# Substitutions at a nanobody interface with an AfsR/SARP family regulator

A surface that mixes hydrocarbon side chains with charged groups poses a double problem: a binder must cover the nonpolar parts closely without leaving polar groups buried and unpaired. The site examined here, on an AfsR/SARP family transcriptional regulator from Micromonospora, combined largely hydrophobic helices with loops bearing acidic and basic residues. All structures and effects described below came from computational prediction, and none was measured.

Target sequence: MGTPKQQLVLVMLALHGGRVVTTDALVDELWPEQPPRSAVANVRTYAGNLRRAFERQNGPTIVRLPGGYRIDLTDE

Starting nanobody: QVQLQESGGGLVQAGGSLRLSCAASGNIFSILGVGWYRQAPGKEREFVAGIGSLVTLYADSVKGRFTISRDNAKNTVYLQMNSLKPEDTAVYYCAAIVLPGLKTYWGQGTQVTVSS

Folding the sequences together gives this model.
Amino acid sequence: MGTPKQQLVLVMLALHGGRVVTTDALVDELWPEQPPRSAVANVRTYAGNLRRAFERQNGPTIVRLPGGYRIDLTDE
Amino acid sequence: QVQLQESGGGLVQAGGSLRLSCAASGNIFSILGVGWYRQAPGKEREFVAGIGSLVTLYADSVKGRFTISRDNAKNTVYLQMNSLKPEDTAVYYCAAIVLPGLKTYWGQGTQVTVSS
Repeated sequence: MGTPKQQLVLVMLALHGGRVVTTDALVDELWPEQPPRSAVANVRTYAGNLRRAFERQNGPTIVRLPGGYRIDLTDE
Repeated sequence: QVQLQESGGGLVQAGGSLRLSCAASGNIFSILGVGWYRQAPGKEREFVAGIGSLVTLYADSVKGRFTISRDNAKNTVYLQMNSLKPEDTAVYYCAAIVLPGLKTYWGQGTQVTVSS
């Protein structure tokens, strides 16, 4: 499901399924030491790519919210 | 299908330590990540810590006190809980997020009780 950083976004959202993960939390995890100036925009791109990929496959929904992102998952 | 079995809960005095284990079986190669969650009576379940192939994650309330790790040979994820506080008292659940579809499989839970 995309680049390594995009996969990390997916793991973070999935582990918090149904709850908002803040943009700051995503940035801190993706770049623990020194985020690029474009970090917020990069996160938005990664989340957008994941959302579109899931839409094509009728997969889970990724919602953009003020301050962060959420993925809605199914329980078994 | 993935099955999860938690163990290692119990009663401990404040300041003490416990190690929880989450042993996975079944279709383990489809697991994207494993999380620990906890629920105290009358409260919503909350995220505690999680581990994927390239990441470990912690709730702010446990950073510096809890450590998540895994042993791939045993298909087991561990939660080392140090400096325990009474507010850590809860039932602890592990959950596996699996591909495809990001379905979630839950363990049965293990009780952790921290006395003052």

Residues were numbered sequentially along each chain, without an antibody numbering scheme. In the starting model, the binding loops (CDRs) placed Leu32, Val55, Leu57 and Ile97 against the target's helical stretch from Leu8 to Leu15, while framework Glu44 formed a salt bridge with target Arg19. CDR3 also ran alongside the target's C-terminal residues. This nanobody was the initial working design, the reference for each variant until one improved on it.

## L102N

L102N lowered computed binding. In CDR3, Leu102 had rested against target Phe54, Pro60 and Leu73, whereas the variant could not be placed reliably on the target. A polar amide was probably a poor match for this hydrophobic cluster.

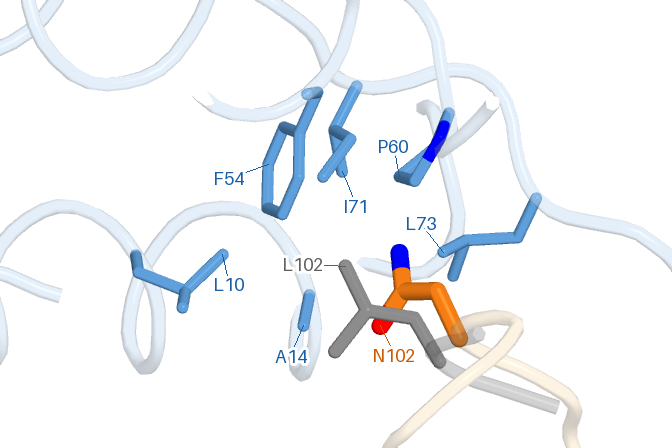
L102N is shown with the old side chain in gray, the new one in orange and target residues, including Phe54, Pro60 and Leu73, in blue. Throughout, dashed lines are the polar contacts of just the one model drawn; some don't hold up in repeat predictions, and the text doesn't count them.

## G50I

G50I, in CDR2, gave a predicted loss. Gly50 had only grazed target Leu15, and no dependable pose emerged with isoleucine. The branched side chain may have needed more room than the interface offered.

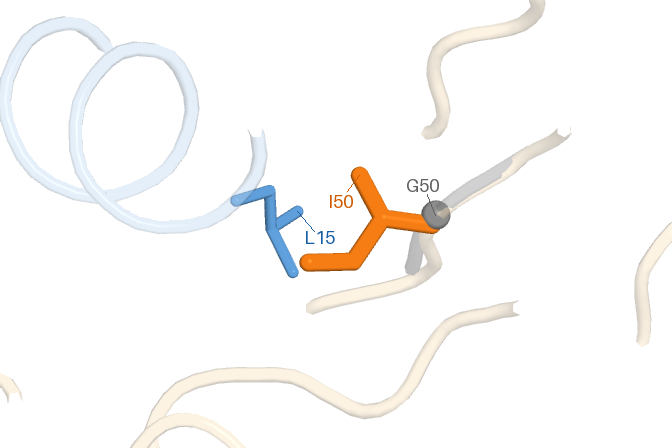
G50I is overlaid on the working design's pose beside target Leu15.

## Y105E

Y105E left computed binding essentially unchanged. Tyr105 of CDR3 had leaned on target Glu76. Glutamate made no lasting contact, and binder Thr104 lost its backbone hydrogen bond to Glu76. These contacts apparently contributed little in this setting, and the working design kept tyrosine.

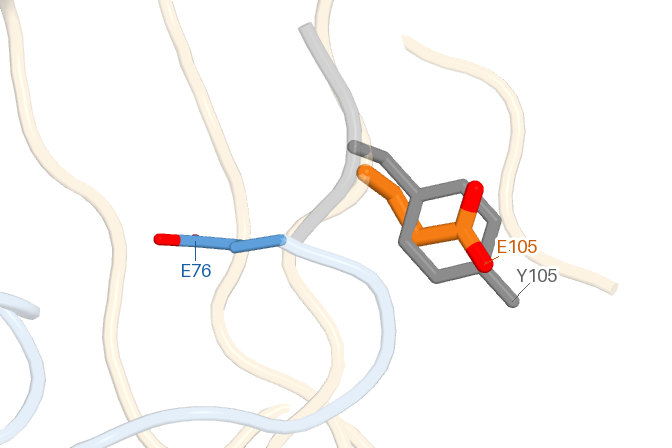
Y105E is shown with target Glu76.

## L102Q

L102Q was expected to reduce affinity. Leucine's packing against target Phe54, Pro60 and Leu73 again gave way to an uncertain pose. Because the longer amide also fared poorly, polarity seemed a likelier cause than insufficient reach.

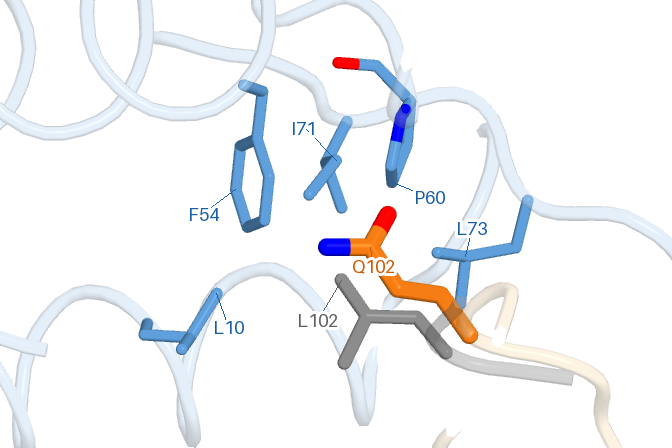
L102Q is superimposed on the working design's pose near target Phe54, Pro60 and Leu73.

## G33N and L54S

Computed binding went down with G33N and L54S together. Gly33 in CDR1 had lightly touched target Leu15, and Leu54 in CDR2 had brushed target Pro4 and Leu8. The variant had no reliable placement. Crowding at position 33 or lost hydrophobic surface at position 54 could have been responsible.

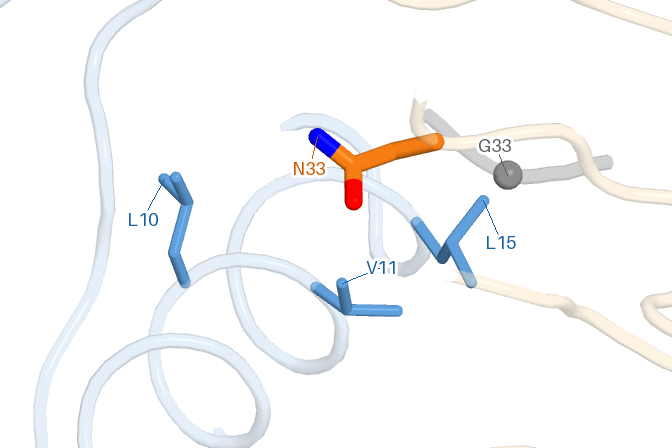
G33N is shown with target Leu10, Val11 and Leu15.

## L57R and L102N

Combining L57R with L102N produced a predicted loss. Leu57 of CDR2 had lain against target Met12, Leu15 and Glu29. Arginine could in principle pair with that glutamate, but the model was too uncertain to show it. Since L102N was already unfavorable alone, the effect of L57R remained unknown.

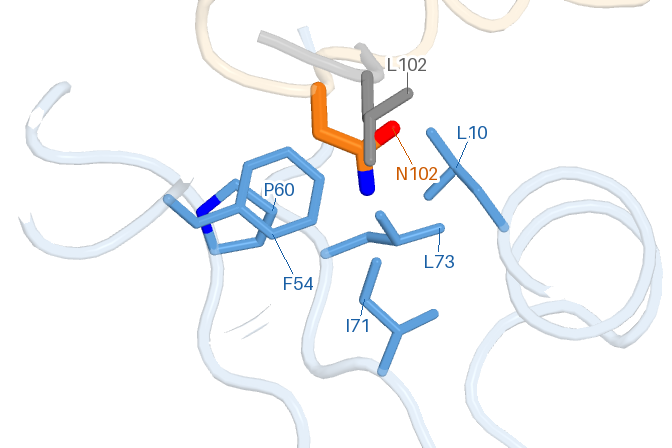
L102N is shown among target Leu10, Phe54, Pro60, Ile71 and Leu73.

## G52R and I97T

The variant carrying G52R and I97T was expected to reduce affinity. Gly52 in CDR2 had made marginal contact with target Val11, and Ile97 in CDR3 had covered target Ala14. No trustworthy pose was found. Both substitutions put polar groups near nonpolar helix surface, and either might have disturbed the fit.

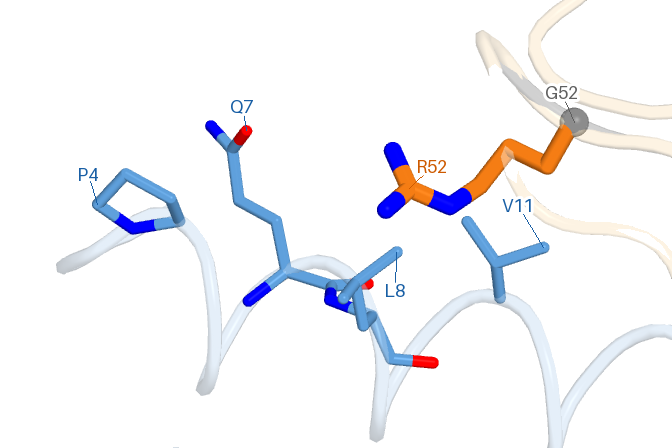
G52R is laid onto the working design's pose near target Gln7, Leu8 and Val11.

## L32S and I97R

L32S with I97R also drove computed binding down. Leu32 of CDR1 had packed against target Leu10 and Val11, and binder Ile97 against Ala14. The variant's position was unresolved. Exchanging these hydrocarbon side chains for a hydroxyl and a charge plausibly removed useful packing, although their separate effects could not be assigned.

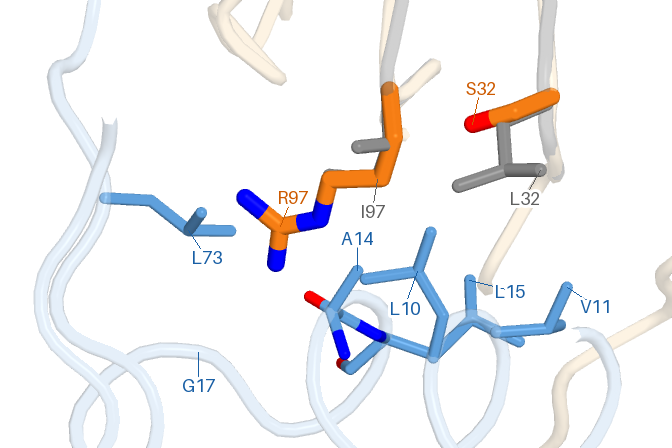
L32S and I97R are overlaid on the working design's pose with target Leu10, Val11, Ala14 and Leu15.

## G35H and T104I

A predicted loss followed G35H and T104I. Gly35 of CDR1 had just reached target Leu15, while Thr104 of CDR3 had shared backbone hydrogen bonds with target Thr74 and Glu76. The variant lacked a credible pose. Isoleucine retains the same backbone groups, which made crowding by histidine a reasonable but unproven explanation.

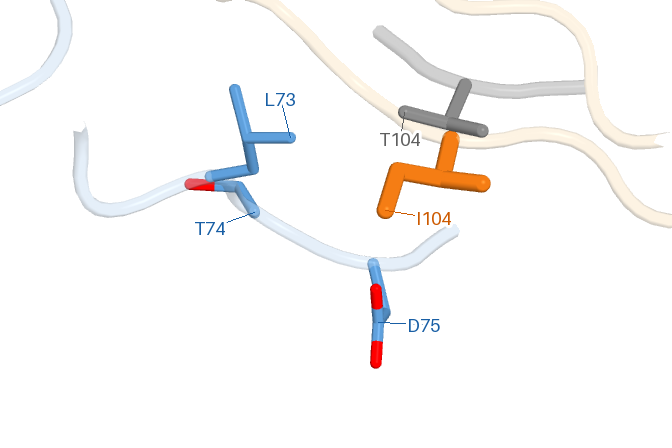
T104I is shown beside target Leu73, Thr74 and Asp75.

## G35W and I97V

With G35W and I97V, computed binding fell. The original residues had sat by target Leu15 and Ala14, respectively, and their replacements could not be located with confidence. Shortening isoleucine to valine is chemically modest, so the large indole at position 35 was the likelier obstacle, though it was not tested alone.

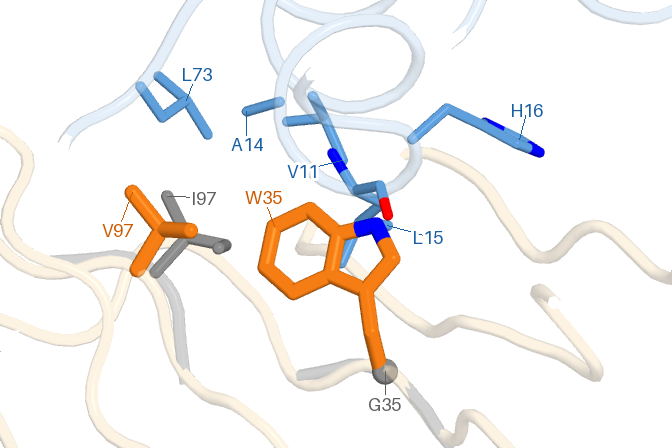
G35W and I97V are superimposed on the working design's pose near target Ala14, Leu15 and His16.

## G52W

G52W on its own was expected to reduce affinity. Glycine had skimmed target Val11, and the tryptophan variant yielded no well-defined complex. Like the earlier variant containing G52R, this result was consistent with limited space for a large side chain.

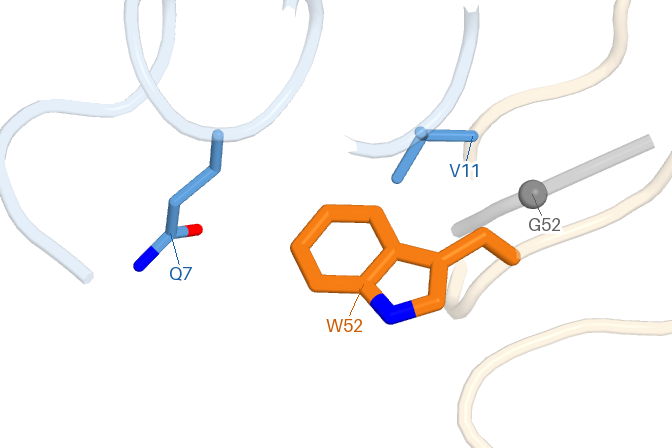
G52W is shown with target Gln7 and Val11.

## L32Y and L57A

L32Y and L57A brought a predicted loss. The leucines had together covered target Leu10, Val11, Met12, Leu15 and Glu29, and without them the pose was uncertain. Tyrosine may have been too bulky, alanine too short, or both. The starting nanobody remained the working design.

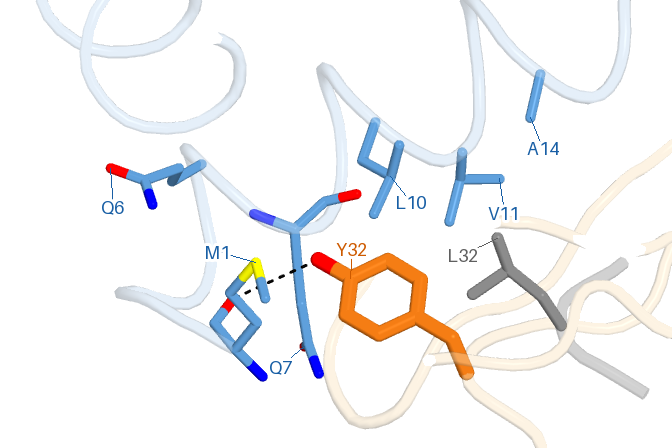
L32Y is shown near target Gln7, Leu10, Val11 and Ala14.

## T104R

T104R brought a large predicted gain. Arg104 preserved threonine's backbone hydrogen bonds with target Thr74 and Glu76. It added a salt bridge to target Asp75, a hydrogen bond to the backbone of Gly17, and packing against Leu73 and Asp75. Binder framework residue Trp106 also gained packing and a hydrogen bond with Asp75.

Arginine probably suited this position because its long aliphatic stem could lie against leucine while its positive tip reached a carboxylate and a backbone carbonyl. The variant became the working design.

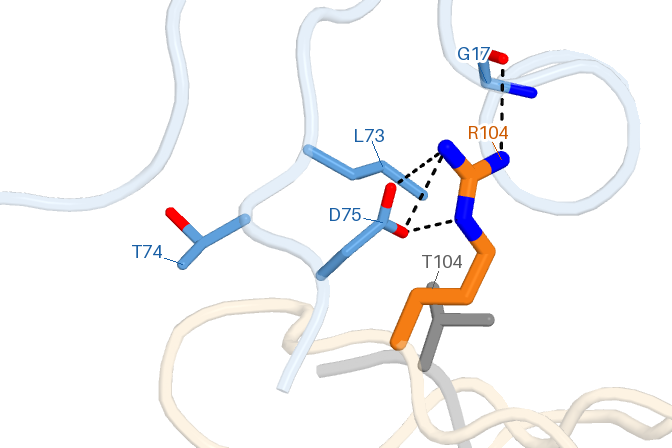
T104R is shown with target Gly17, Leu73, Thr74 and Asp75.

## G52S and K103R

Adding G52S and K103R raised computed binding. In the working design, Gly52 had no persistent target contact, whereas Ser52 packed against target Val11. Lys103 of CDR3 had rested on target Glu76 without the salt bridge seen in the starting model, and Arg103 both packed there and formed that bridge. Nearby, binder Leu54 gained contact with target Gln7, while binder Val55 lost its packing on Val11.

Serine may have been small enough to fit where tryptophan had not, and arginine may have reached the carboxylate more readily than lysine. Neither effect was isolated, and both substitutions were carried forward.

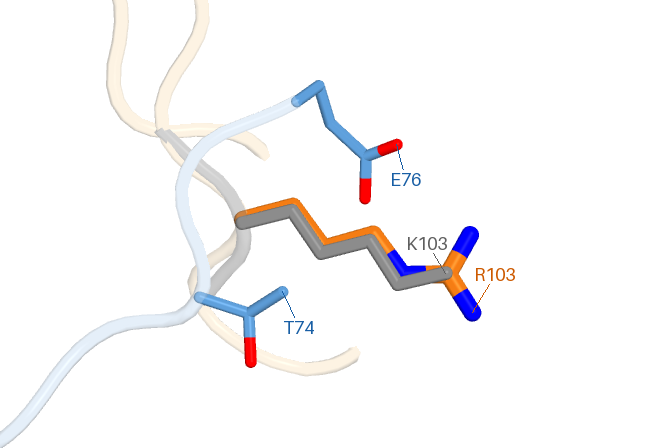
K103R is shown with target Thr74 and Glu76.

## G50M and I51L

Computed binding dropped sharply with G50M and I51L in CDR2. Met50 packed against target Leu15, which glycine had scarcely reached, while position 51 remained in marginal contact with it. Binder Phe47, Ser52 and Leu54 gained packing on target Arg19, Leu15 and Val11, respectively.

However, binder Leu32 lost its contact with Val11, Tyr37 its hydrogen bond to the Leu15 backbone, and Glu44 its salt bridge to Arg19. Taken with G50I, this suggested that bulk at position 50 displaced interactions more valuable than those it added, although I51L could have contributed. Neither substitution was kept.

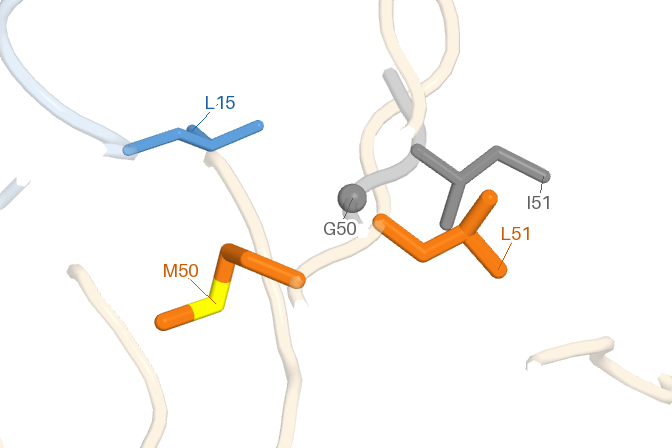
G50M and I51L are shown beside target Leu15.

## R104T

The reversion R104T was expected to reduce affinity greatly. Threonine kept only the backbone hydrogen bond with target Glu76, giving up arginine's contacts with Gly17, Leu73, Thr74 and Asp75. Binder Trp106 also stopped packing against Asp75. Arginine thus remained important alongside Ser52 and Arg103, and it was retained.

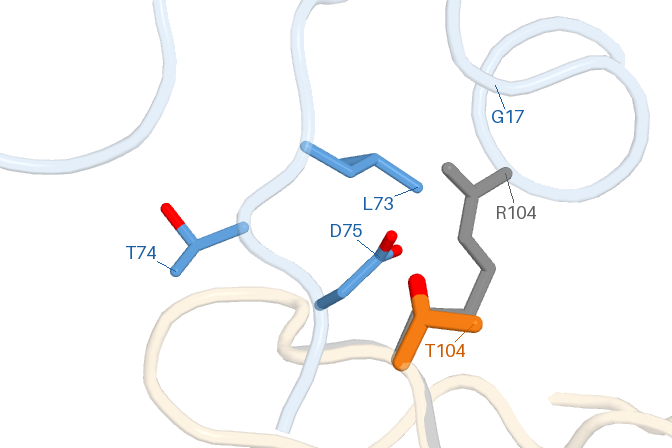
R104T is shown with target Gly17, Leu73, Thr74 and Asp75.

## Final design and preferences of the site

The best design carried G52S, K103R and T104R. Its interface was confidently modelled, and its computed binding was far above that of the starting nanobody.

Final sequence: QVQLQESGGGLVQAGGSLRLSCAASGNIFSILGVGWYRQAPGKEREFVAGISSLVTLYADSVKGRFTISRDNAKNTVYLQMNSLKPEDTAVYYCAAIVLPGLRRYWGQGTQVTVSS

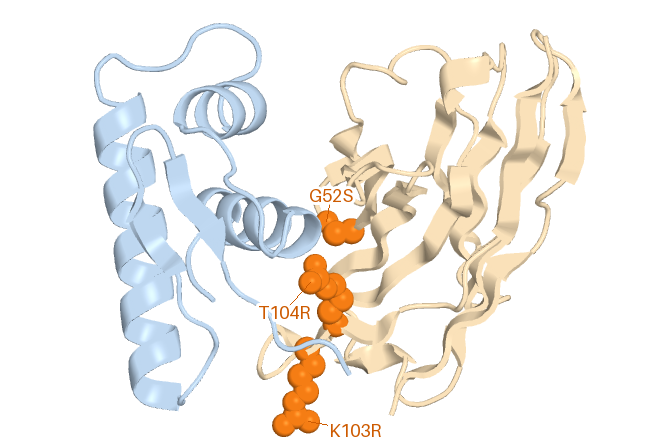
The final complex is shown with the target in pale blue, the binder in pale orange and the side chains changed from the start as orange spheres.

The predictions most clearly favored arginine at binder position 104, where it paired with target Asp75 and also reached Gly17 and Leu73, with binder Trp106 alongside. They favored a hydrophobic side chain at position 102, against target Phe54, Pro60 and Leu73. A small serine at position 52, by target Val11, and arginine at position 103, by target Glu76, were favored as a pair.

Aliphatic residues at binder positions 32, 57 and 97 covered the target's helical face, although the evidence for keeping them came only from paired substitutions. Framework Tyr37 and Glu44 supplied polar contacts that appeared worth preserving, while position 105 tolerated glutamate.

The predictions disfavored amides at position 102, large side chains at positions 50 and 52 and, less certainly, replacement of the glycines at positions 33 and 35. Overall, they favored a close hydrophobic fit over the helices, small residues where space seemed tight, and positive side chains facing the acidic C terminus.